User: The target is a tautomerase family protein from Allobaculum stercoricanis, and the binder is an antibody Fv.
Target sequence: MDSNWDKKMPHLKVQMYPGRTDAQKEQLAKSLEECMKEVLGSPSSSISIAIEEIPQENWHEEVIEKELKENSNTVVKMPGYPLDK
Starting VH and VL, each numbered sequentially along its own chain: VH: DVQLQESGPSLVKPSQTLSLTCSVTGDSVSKRTWSWIRKFPGNRLEYMGYVNIAGDTFYNPSLKSRISITRDTSKNQYYLDLNSVTTEDTATYYCANYILQYWGQGTLVTVSA VL: DIVLTQSPATLSVTPGNSVSLSCRASQSVLIYLHWYQQKSHESPRLLIKYASELLSGIPSRFSGSGSGTDFTLSINSVETEDFGMYFCQQDLEELETFGGGTKLEIK

Modelled complex:
């Protein structure tokens, strides 16, 4: 359990608008987990995935300001839309 | 399409090193985690280990002192070395991706005097 | 190690009949249990992943169910091309393990 555990504790948080079903979100999580396993070599027991729904009216504050601007040094891929609005 | 193919000797003498190559096409060895698996006579499958994107490895503890998995990203290949083999290492050896969806054809390696 | 016990070891069936194959895990593997078919002189073929998700291209007569420790592969109306070995495999833990297999043969 602990051989690669400390070095491979990936956690993925996905933020999206509301509207998808639990089944759709579960399928997305399965596909993302497979990708993380294939690329990182992390076992399923070390991977966690959360999906957070952010209403459209909160998107600018919760995602654009907090994640894309304040934490921009961690952003690997920027969206194609302008961050000002 | 991802394709994997094993190559190497079909006969190895006891105490020697079994060395196999997996050639990958349709994907990059450097961008994924890749596995070795073997099937013994009697249909028992054993996961042997993997090598990941960083070159880090995992080995089945039952093989840890004898097994080495390496890669050559310029040739798009990865390798299995199993040291100090005995007749109990006679098996069909497979390479595969980490989630075990794409498998090579398998290569039978017989360990015999 | 997580031990997977498959039963029966051999299952003889007349084509057209339905069968169920069992895989029991020594501890919970959640849904991280996958099913493979292996015919003579071929590599294993992934049929079902995550206990119940049928891979594209696999006939709909195959289905999987279960979670935790008890899993079942069902084949509705067995066809002659279905004969061969069937293995379950878990990848919850880093040391992945396989069941001992069930041989499906013609009665």
């Amino acid at each position: 359990m602990d051989s690669n555990w400390d070095k491979k504790m990936p956690h993925l948080k996905v933020q999206m608008y509301p509207g998808r079903t639990d089944a759709q979100k579960e399928q997305l999580a399965k596909s993302l987990e497979e990708c993380m396993k294939e690329v990182l070599g992390s076992p399923s027991s070390s991977i966690s995935i959360a999906i957070e729904e952010i209403p459209q009216e909160n998107w600018h504050e919760e995602v654009i300001e907090k994640e894309l601007k304040e934490n921009s040094n961690t952003v690997v891929k920027m969206p194609g839309y302008p961050l000002d609005k | 399409d991802v394709q994997l193919q094993e190559s190497g000797p079909s006969l190895v003498k006891p105490s020697q090193t079994l060395s196999l190559t997996c050639s990958v096409t349709g994907d990059s060895v450097s961008k994924r985690t890749w596995s070795w698996i073997r099937k013994f006579p009697g249909n028992r499958l054993e996961y042997m280990g993997y090598v990941n994107i960083a070159g880090d490895t995992f080995y089945n503890p039952s093989l840890k002192s004898r097994i080495s998995i390496t890669r050559d990203t310029s040739k798009n290949q990865y390798y299995l070395d199993l040291n100090s083999v005995t007749t109990e290492d006679t098996a069909t050896y497979y390479c595969a991706n980490y989630i075990l969806q794409y498998w090579g054809q398998g290569t039978l390696v017989t360990v015999s005097a | 190690d997580i031990v997977l016990t498959q039963s029966p070891a051999t299952l003889s069936v007349t084509p057209g009949n339905s069968v169920s194959l069992s895989c029991r895990a020594s501890q919970s593997v959640l849904i991280y249990l996958h099913w493979y078919q292996q015919k003579s002189h071929e590599s294993p073929r992934l049929l079902i992943k995550y206990a119940s998700e049928l891979l594209s291209g696999i006939p709909s007569r195959f289905s999987g169910s279960g979670s935790g420790t008890d899993f079942t592969l069902s084949i509705n109306s067995v066809e002659t091309e279905d004969f061969g070995m069937y293995f379950c495999q878990q990848d919850l833990e880093e040391l992945e393990t396989f069941g001992g297999g069930t041989k499906l043969e013609i009665k």

Reply: One caution: every structure and binding outcome here is computed, not measured, and any of them may be mistaken.

User: The first candidate makes one change, VH I53Y. Ile53 sits in CDR-H2 and rests against the target's Val39. Is the change favourable for binding?

Reply: Favourable, by prediction, so I53Y joins the working design. Tyr53 covers Leu40 as well as Val39, and neighbouring VH Asn52 now also rests against Leu40. Some polar contacts elsewhere disappear, including one between VH Asn97 and the target's Glu38. The likely gain is the broader surface of an aromatic ring over two hydrophobic residues.

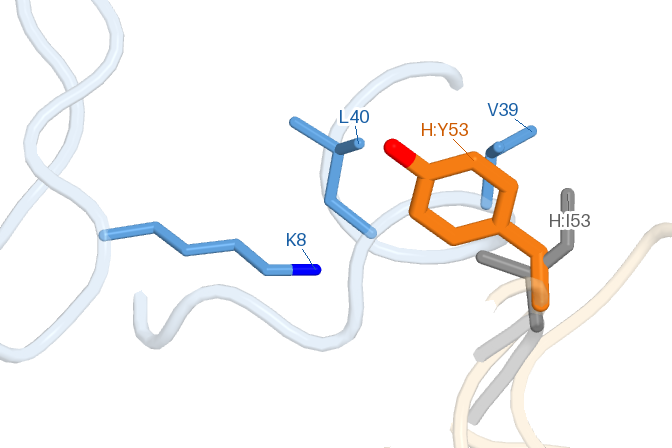
Close-up of VH I53Y, with the old side chain in gray, the new one in orange and the target's Lys8, Val39 and Leu40 in blue. Only one of the repeated predictions is pictured each time, with dashes for its possible hydrogen bonds; the text goes by what most predictions agree on, which may be fewer bonds.

User: Next is VH R32S, in CDR-H1. Arg32 has only light contact with the target's Glu38 and Val39. Does this candidate outperform the working design?

Reply: No, it is predicted to underperform, and the working design stays as it was. Ser32 does sit against Glu38, but VH Ile99 loses its contact with that residue, and VH Tyr98 loses a hydrogen bond to the backbone of Gly41. A plausible reason is charge: Arg is positive and suits a neighbourhood containing the negative Glu38, while Ser is neutral.

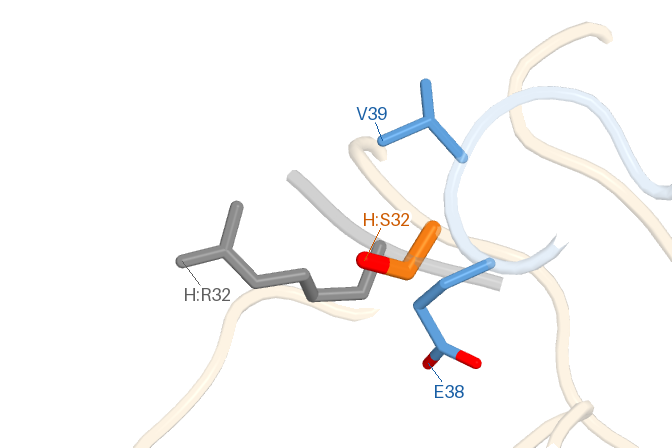
Close-up of VH R32S beside the target's Glu38 and Val39.

User: Now two changes together, VH R32K and VH I99L. Arg32 still touches Glu38 and Val39 only lightly, and Ile99, in CDR-H3, lies against Glu34 and Glu38. How would the pair change engagement with the target?

Reply: The prediction is stronger engagement, and both changes are carried forward. Lys32 settles against Glu38, and Leu99 reaches Lys37 as well as Glu34 and Glu38. VL Glu93 also gains a hydrogen bond to Ser45. Lys32 keeps the positive charge near Glu38, which probably helps, but the two changes were never separated, so neither can claim the improvement.

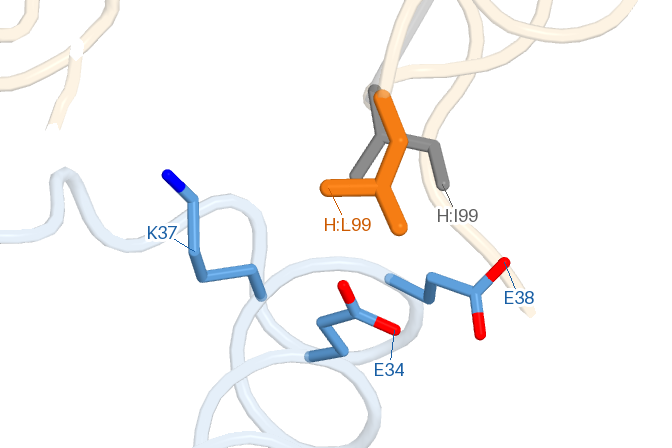
Close-up of VH I99L beside the target's Glu34, Lys37 and Glu38.

User: The next candidate combines VH Y50E and VH Y53F, both in CDR-H2. Tyr50 hydrogen-bonds to the backbone of Gly41 and rests against it. Tyr53 covers Val39 and Leu40 and shares a backbone-to-backbone hydrogen bond with Val39. What happens to binding strength?

Reply: Predicted binding strength is essentially unaffected, so the working design does not change. Phe53 keeps every contact Tyr53 had, while Glu50 only grazes Gly41 and its hydrogen bond is gone. VL Glu93 also loses its bond to Ser45. This suggests that the ring at position 53 matters more than its hydroxyl, though a small gain and a small loss could be cancelling out.

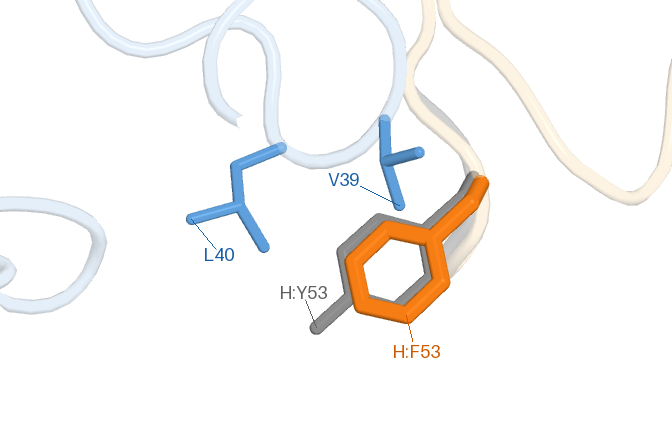
Close-up of VH Y53F beside the target's Val39 and Leu40.

User: Then three aromatic replacements at once: VH Y53W, VH Y98F and VH L99F. Tyr53 covers Val39 and Leu40, Tyr98 touches Lys37 and Gly41 and hydrogen-bonds to the Gly41 backbone, and Leu99 lies along Glu34, Lys37 and Glu38. How does affinity change?

Reply: It probably drops, and by a large margin, so the working design is kept. Yet most contacts survive: Trp53 and Phe99 touch the same residues as before, and VH Lys32 even forms a salt bridge with Glu38. Phe98 cannot make the hydrogen bond to Gly41, and VH Asp27 now lies near Glu38, negative beside negative. Those may contribute, but the contacts do not fully explain so large a loss.

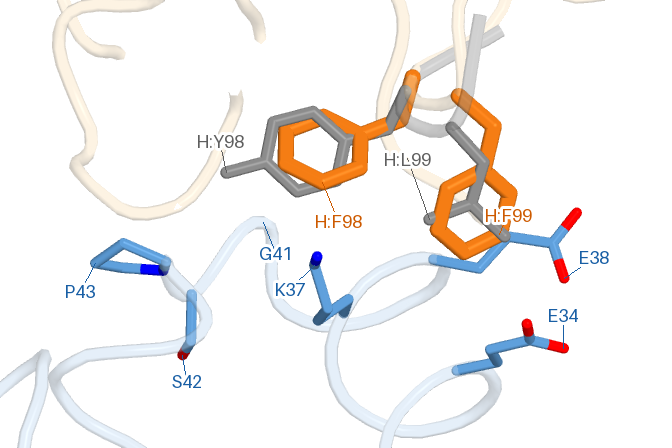
Close-up of VH Y98F and L99F beside the target's Glu34, Lys37, Glu38, Gly41, Ser42 and Pro43.

User: The following candidate carries VH K32L and VH N52L. Lys32 rests against Glu38. Asn52, in CDR-H2, touches Leu40 and hydrogen-bonds to its backbone. Will the target be bound less tightly?

Reply: Yes, much less tightly according to the prediction, and neither change is kept. Leu32 and Leu52 still touch Glu38 and Leu40, but the Asn52 hydrogen bond is gone. VH Thr33 also loses hydrogen bonds to the backbones of Val39 and Gly41, and Tyr53 no longer reaches Leu40. Leucine offers neither the charge of Lys nor the hydrogen bonding of Asn, which probably explains part of the drop; the share of each change is unknown.

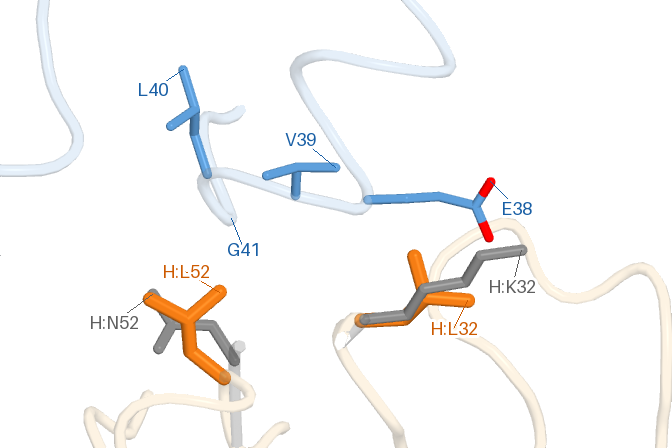
Close-up of VH K32L and N52L beside the target's Glu38, Val39, Leu40 and Gly41.

User: Now VH T33L with VL Y32Q and VL L92F. Thr33, in CDR-H1, hydrogen-bonds through its side chain to the backbones of Glu38, Val39 and Gly41, and pairs backbone to backbone with Glu38. VL Tyr32, in CDR-L1, hydrogen-bonds to Glu33 and touches Ser44. VL Leu92, in CDR-L3, covers Ser44 and Ser45 and bonds to them through its backbone. Favourable or unfavourable?

Reply: Unfavourable, with a large predicted loss, and the working design stands. Leu33 keeps only its contact with Gly41. Gln32 bonds to Glu33 and Ser44, and Phe92 retains the contacts of Leu92. Hydrogen bonds from VH Tyr50 and Asn52 to the target's backbone vanish too. The clearest suspect is the swap of polar Thr33 for a side chain that cannot hydrogen-bond, but three changes came together and none can be blamed alone.

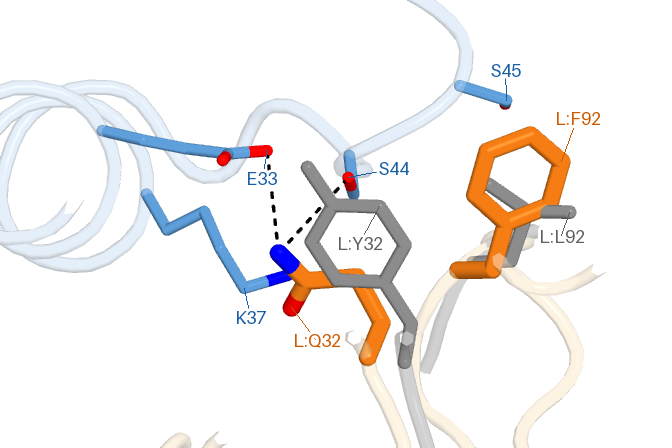
Close-up of VL Y32Q and L92F beside the target's Glu33, Lys37, Ser44 and Ser45.

User: Next, VH Y53V and VL L92T. Tyr53 still spans Val39 and Leu40, and VL Leu92 still covers Ser44 and Ser45. Does this candidate outperform the working design?

Reply: No, it is expected to underperform, so nothing is carried forward. Val53 touches only Val39 and loses the backbone pairing there. Thr92 keeps backbone hydrogen bonds with Ser45 but no longer covers either serine. VH Thr33 and Tyr98 lose hydrogen bonds as well. Both new side chains are smaller than the ones they replace, which probably leaves the surface less well covered.

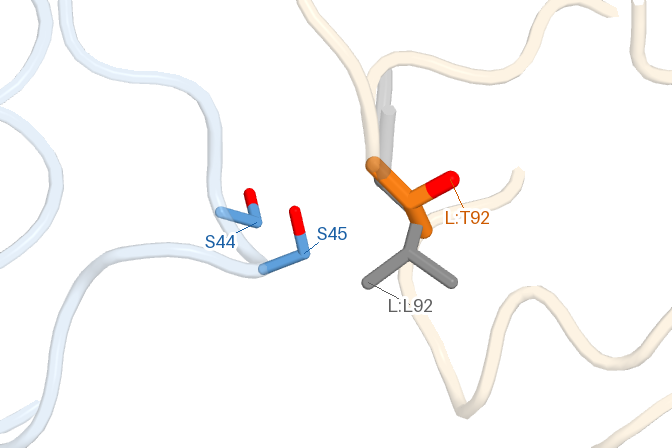
Close-up of VL L92T beside the target's Ser44 and Ser45.

User: The next three changes are VH Y98R, VL E93G and VL E94L, all in the third CDR loops. Tyr98 touches Lys37 and Gly41 and hydrogen-bonds to the Gly41 backbone. VL Glu93 hydrogen-bonds to Ser45, and VL Glu94 rests against Pro43. How would engagement change?

Reply: It is predicted to strengthen, and all three changes enter the working design. Arg98 keeps the hydrogen bond to Gly41 and leaves Lys37 for Glu38. VL Leu94 touches Trp5 as well as Pro43, while Gly93 has only slight contact. The likely reasons are opposite charges near Glu38 and a hydrophobic side chain against Trp5, though the trio cannot be divided.

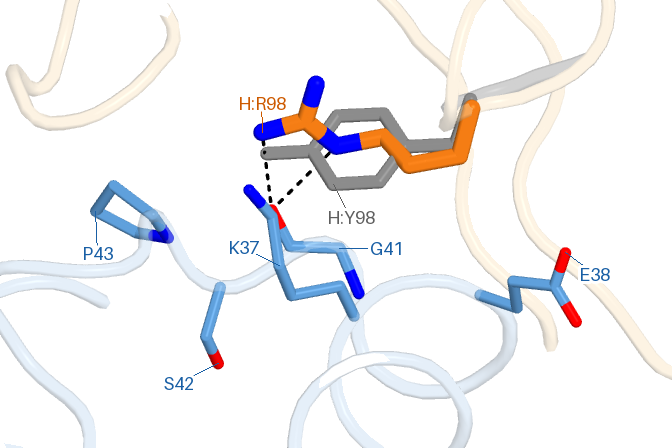
Close-up of VH Y98R beside the target's Lys37, Glu38, Gly41, Ser42 and Pro43.

User: Now VH T33I, VH Y50I and VL Y50E. Thr33 has its hydrogen bonds to the target's backbone, and VH Tyr50 bonds to the backbone of Gly41. VL Tyr50, in CDR-L2, touches Lys30 and Glu34 and hydrogen-bonds to Glu34. What is the impact on binding strength?

Reply: Binding strength is predicted to fall sharply, and the working design is unchanged. The model does not settle on a reliable placement for this candidate, so its new contacts cannot be read. Isoleucine's side chain cannot replace the lost hydrogen bonds, and a VL Glu50 would bring negative charge towards Glu34. Either could matter, and the result does not say which.

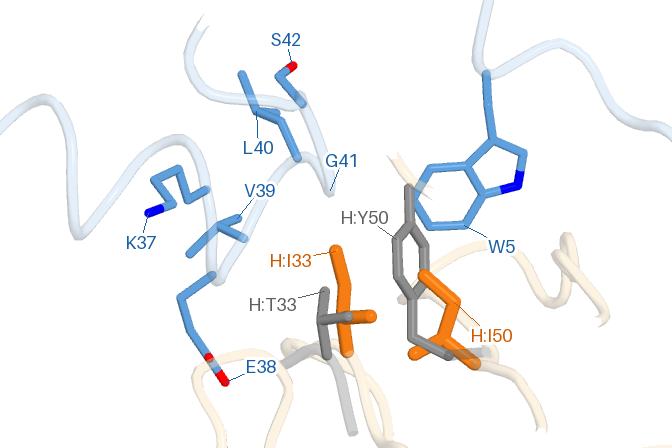
Close-up of VH T33I and Y50I beside the target's Trp5, Lys37, Glu38, Val39, Leu40, Gly41 and Ser42.

User: The next candidate has VH Y50F, VH F58V and VH Y59F. Tyr50 bonds to and rests against Gly41, while Phe58 and Tyr59 have no lasting contact with the target. How does affinity change?

Reply: It probably stays about the same, so the working design remains. Phe50 loses the hydrogen bond but touches Trp5 along with Gly41. Val58 also meets Trp5, Phe59 still contacts nothing consistently, and VH Asp56 forms a salt bridge with Lys8. The new hydrophobic contacts with Trp5 may be making up for the lost hydrogen bond.

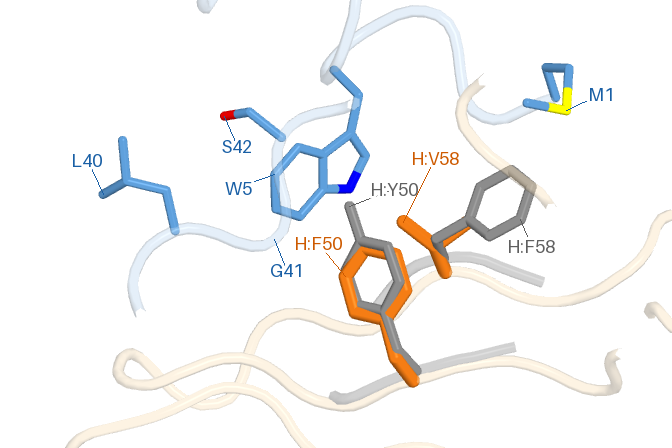
Close-up of VH Y50F and F58V beside the target's Met1, Trp5, Leu40, Gly41 and Ser42.

User: Then VL E53D and VL G93E. Glu53, in CDR-L2, rests against Lys30 and forms a salt bridge with it, while Gly93 only skims Pro43 and Ser45. Will the target be bound less tightly?

Reply: No, about equally tightly by prediction, and the working design is left alone. Asp53 keeps the salt bridge but not the wider contact with Lys30. Glu93 hydrogen-bonds to Ser45, and VL Leu92 regains a backbone pairing with Ser44. Keeping a negative charge opposite Lys30 probably explains why the shorter side chain is tolerated.

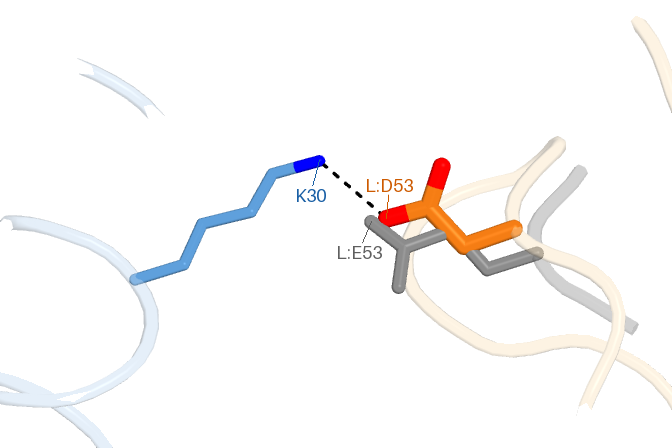
Close-up of VL E53D beside the target's Lys30.

User: Next, VH Y53V with VL E96L. Tyr53 covers Val39 and Leu40, and VL Glu96, in CDR-L3, has no consistent contact. Is that favourable?

Reply: Unfavourable, according to the prediction, and the working design holds. Val53 again reaches only Val39 without the backbone pairing, and Leu96 contacts nothing consistently. VH Thr33 loses its bond to the Gly41 backbone, although VH Arg98 gains one to Ser42. The smaller side chain at 53 is the likelier cause, but VL E96L was not tested separately.

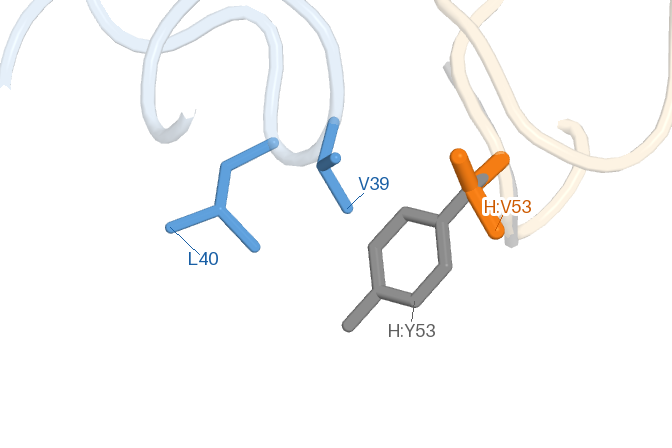
Close-up of VH Y53V beside the target's Val39 and Leu40.

User: Now VH Y53R and VL Y50H. Tyr53 has the same contacts as before, and VL Tyr50 touches Lys30 and Glu34 and hydrogen-bonds to Glu34. Does this candidate outperform the working design?

Reply: No, the prediction is that it underperforms, and neither change is kept. Arg53 touches Val39 but not Leu40. His50 still meets Lys30 and Glu34 without the hydrogen bond, VL Glu53 loses Lys30, and VH Arg98 moves close to Lys37, positive near positive. A charged side chain is probably a poor match for the hydrophobic Val39 and Leu40, though the pair leaves blame shared.

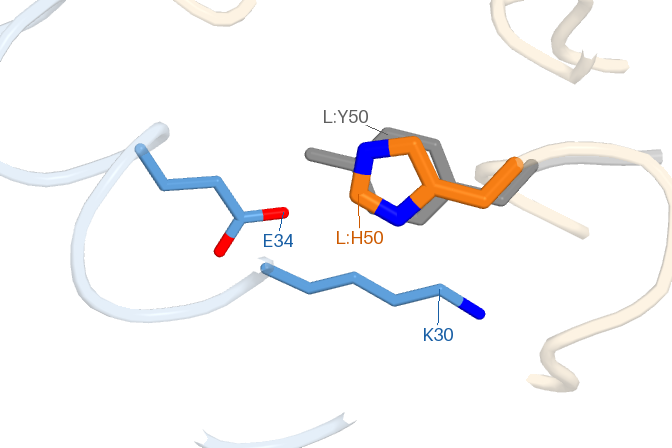
Close-up of VL Y50H beside the target's Lys30 and Glu34.

User: A single change follows, VH N52R. Asn52 touches Leu40 and hydrogen-bonds to its backbone. How would engagement change?

Reply: It is predicted to weaken greatly, so Asn52 stays. No dependable placement emerges, which means Arg52's contacts cannot be described. Arg is much larger than Asn and carries a charge, so it may simply not fit where the compact, neutral side chain did.

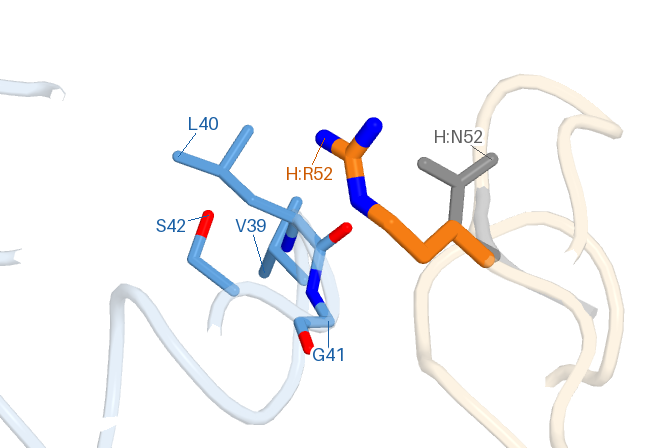
Close-up of VH N52R, laid onto the earlier design's pose, beside the target's Val39, Leu40, Gly41 and Ser42.

User: Finally, VH R98N, VH L99K and VL E53Q. Arg98 touches Glu38 and Gly41 and bonds to the Gly41 backbone, Leu99 lies along Glu34, Lys37 and Glu38, and VL Glu53 pairs with Lys30. What happens to binding strength?

Reply: A large decrease is predicted, and the working design is unchanged. Asn98 bonds to the backbone of Lys37 instead, Lys99 has only faint contact with Glu34 and Glu38, and Gln53 hardly meets Lys30. VH Tyr53 also loses its backbone pairing with Val39, although VH Lys32 gains a salt bridge with Glu38. Neutral Gln cannot form Glu53's salt bridge, which may be part of the cause, but the three effects cannot be separated.

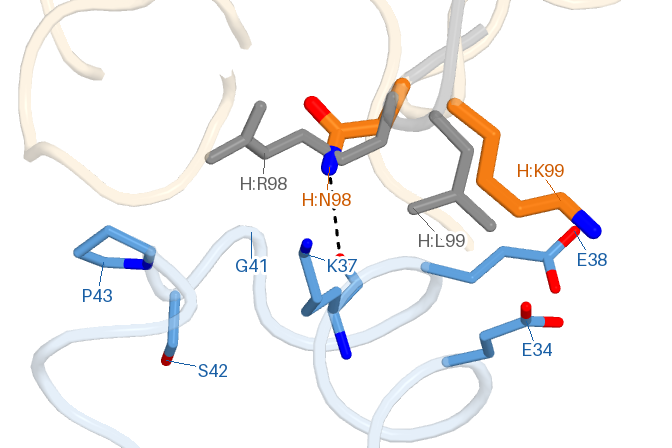
Close-up of VH R98N and L99K beside the target's Glu34, Lys37, Glu38, Gly41, Ser42 and Pro43.

User: Which design ends up best?

Reply: The one carrying VH R32K, I53Y, Y98R and I99L with VL E93G and E94L. It is predicted to bind far better than the start.
Final VH and VL: VH: DVQLQESGPSLVKPSQTLSLTCSVTGDSVSKKTWSWIRKFPGNRLEYMGYVNYAGDTFYNPSLKSRISITRDTSKNQYYLDLNSVTTEDTATYYCANRLLQYWGQGTLVTVSA VL: DIVLTQSPATLSVTPGNSVSLSCRASQSVLIYLHWYQQKSHESPRLLIKYASELLSGIPSRFSGSGSGTDFTLSINSVETEDFGMYFCQQDLGLLETFGGGTKLEIK

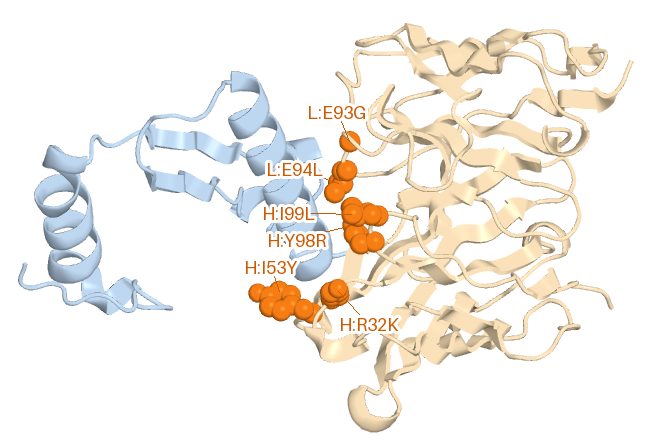
The whole final complex, with the target in pale blue, the binder in pale orange and the side chains that differ from the start as orange spheres.

User: So what does this target want from a binder?

Reply: The predictions favor a broad aromatic side chain at VH 53, over Val39 and Leu40. Tyr improved on Ile by itself and Phe looked equivalent in a pair, whereas Val and Arg appeared only in weaker candidates. Trp fell within a failing trio, so it remains unresolved.

Beside it, VH 52 favors a compact, neutral, polar residue: Asn bonds to the Leu40 backbone, and Arg alone was very costly. Thr at VH 33 serves the backbone from Glu38 to Gly41. Leu and Ile there both came with large losses, though always alongside other changes. VH 50 seems more forgiving, since Glu and Phe were each tolerated in combinations.

Near Glu38, positive charge looks useful at VH 32, where Ser alone was worse, and Arg at VH 98 arrived with an improvement. Leu at VH 99 suits the stretch from Glu34 to Glu38, while Phe and Lys there appeared only in failing groups.

On VL, keep a negative charge at 53 for Lys30, Tyr at 50 for Glu34, Tyr at 32 for Glu33, and Leu at 92 over Ser44 and Ser45. Leu at 94 offers Trp5 and Pro43 a hydrophobic partner, and position 93 tolerates either Gly or Glu. Lys49 and Asp91 form salt bridges with Glu34 and Lys37; neither was varied, so keeping them is the cautious choice.

Above all, avoid trading the side chains that bond to the target's backbone for greasy or bulky ones, shrinking the ring at VH 53, or placing charges beside their own kind.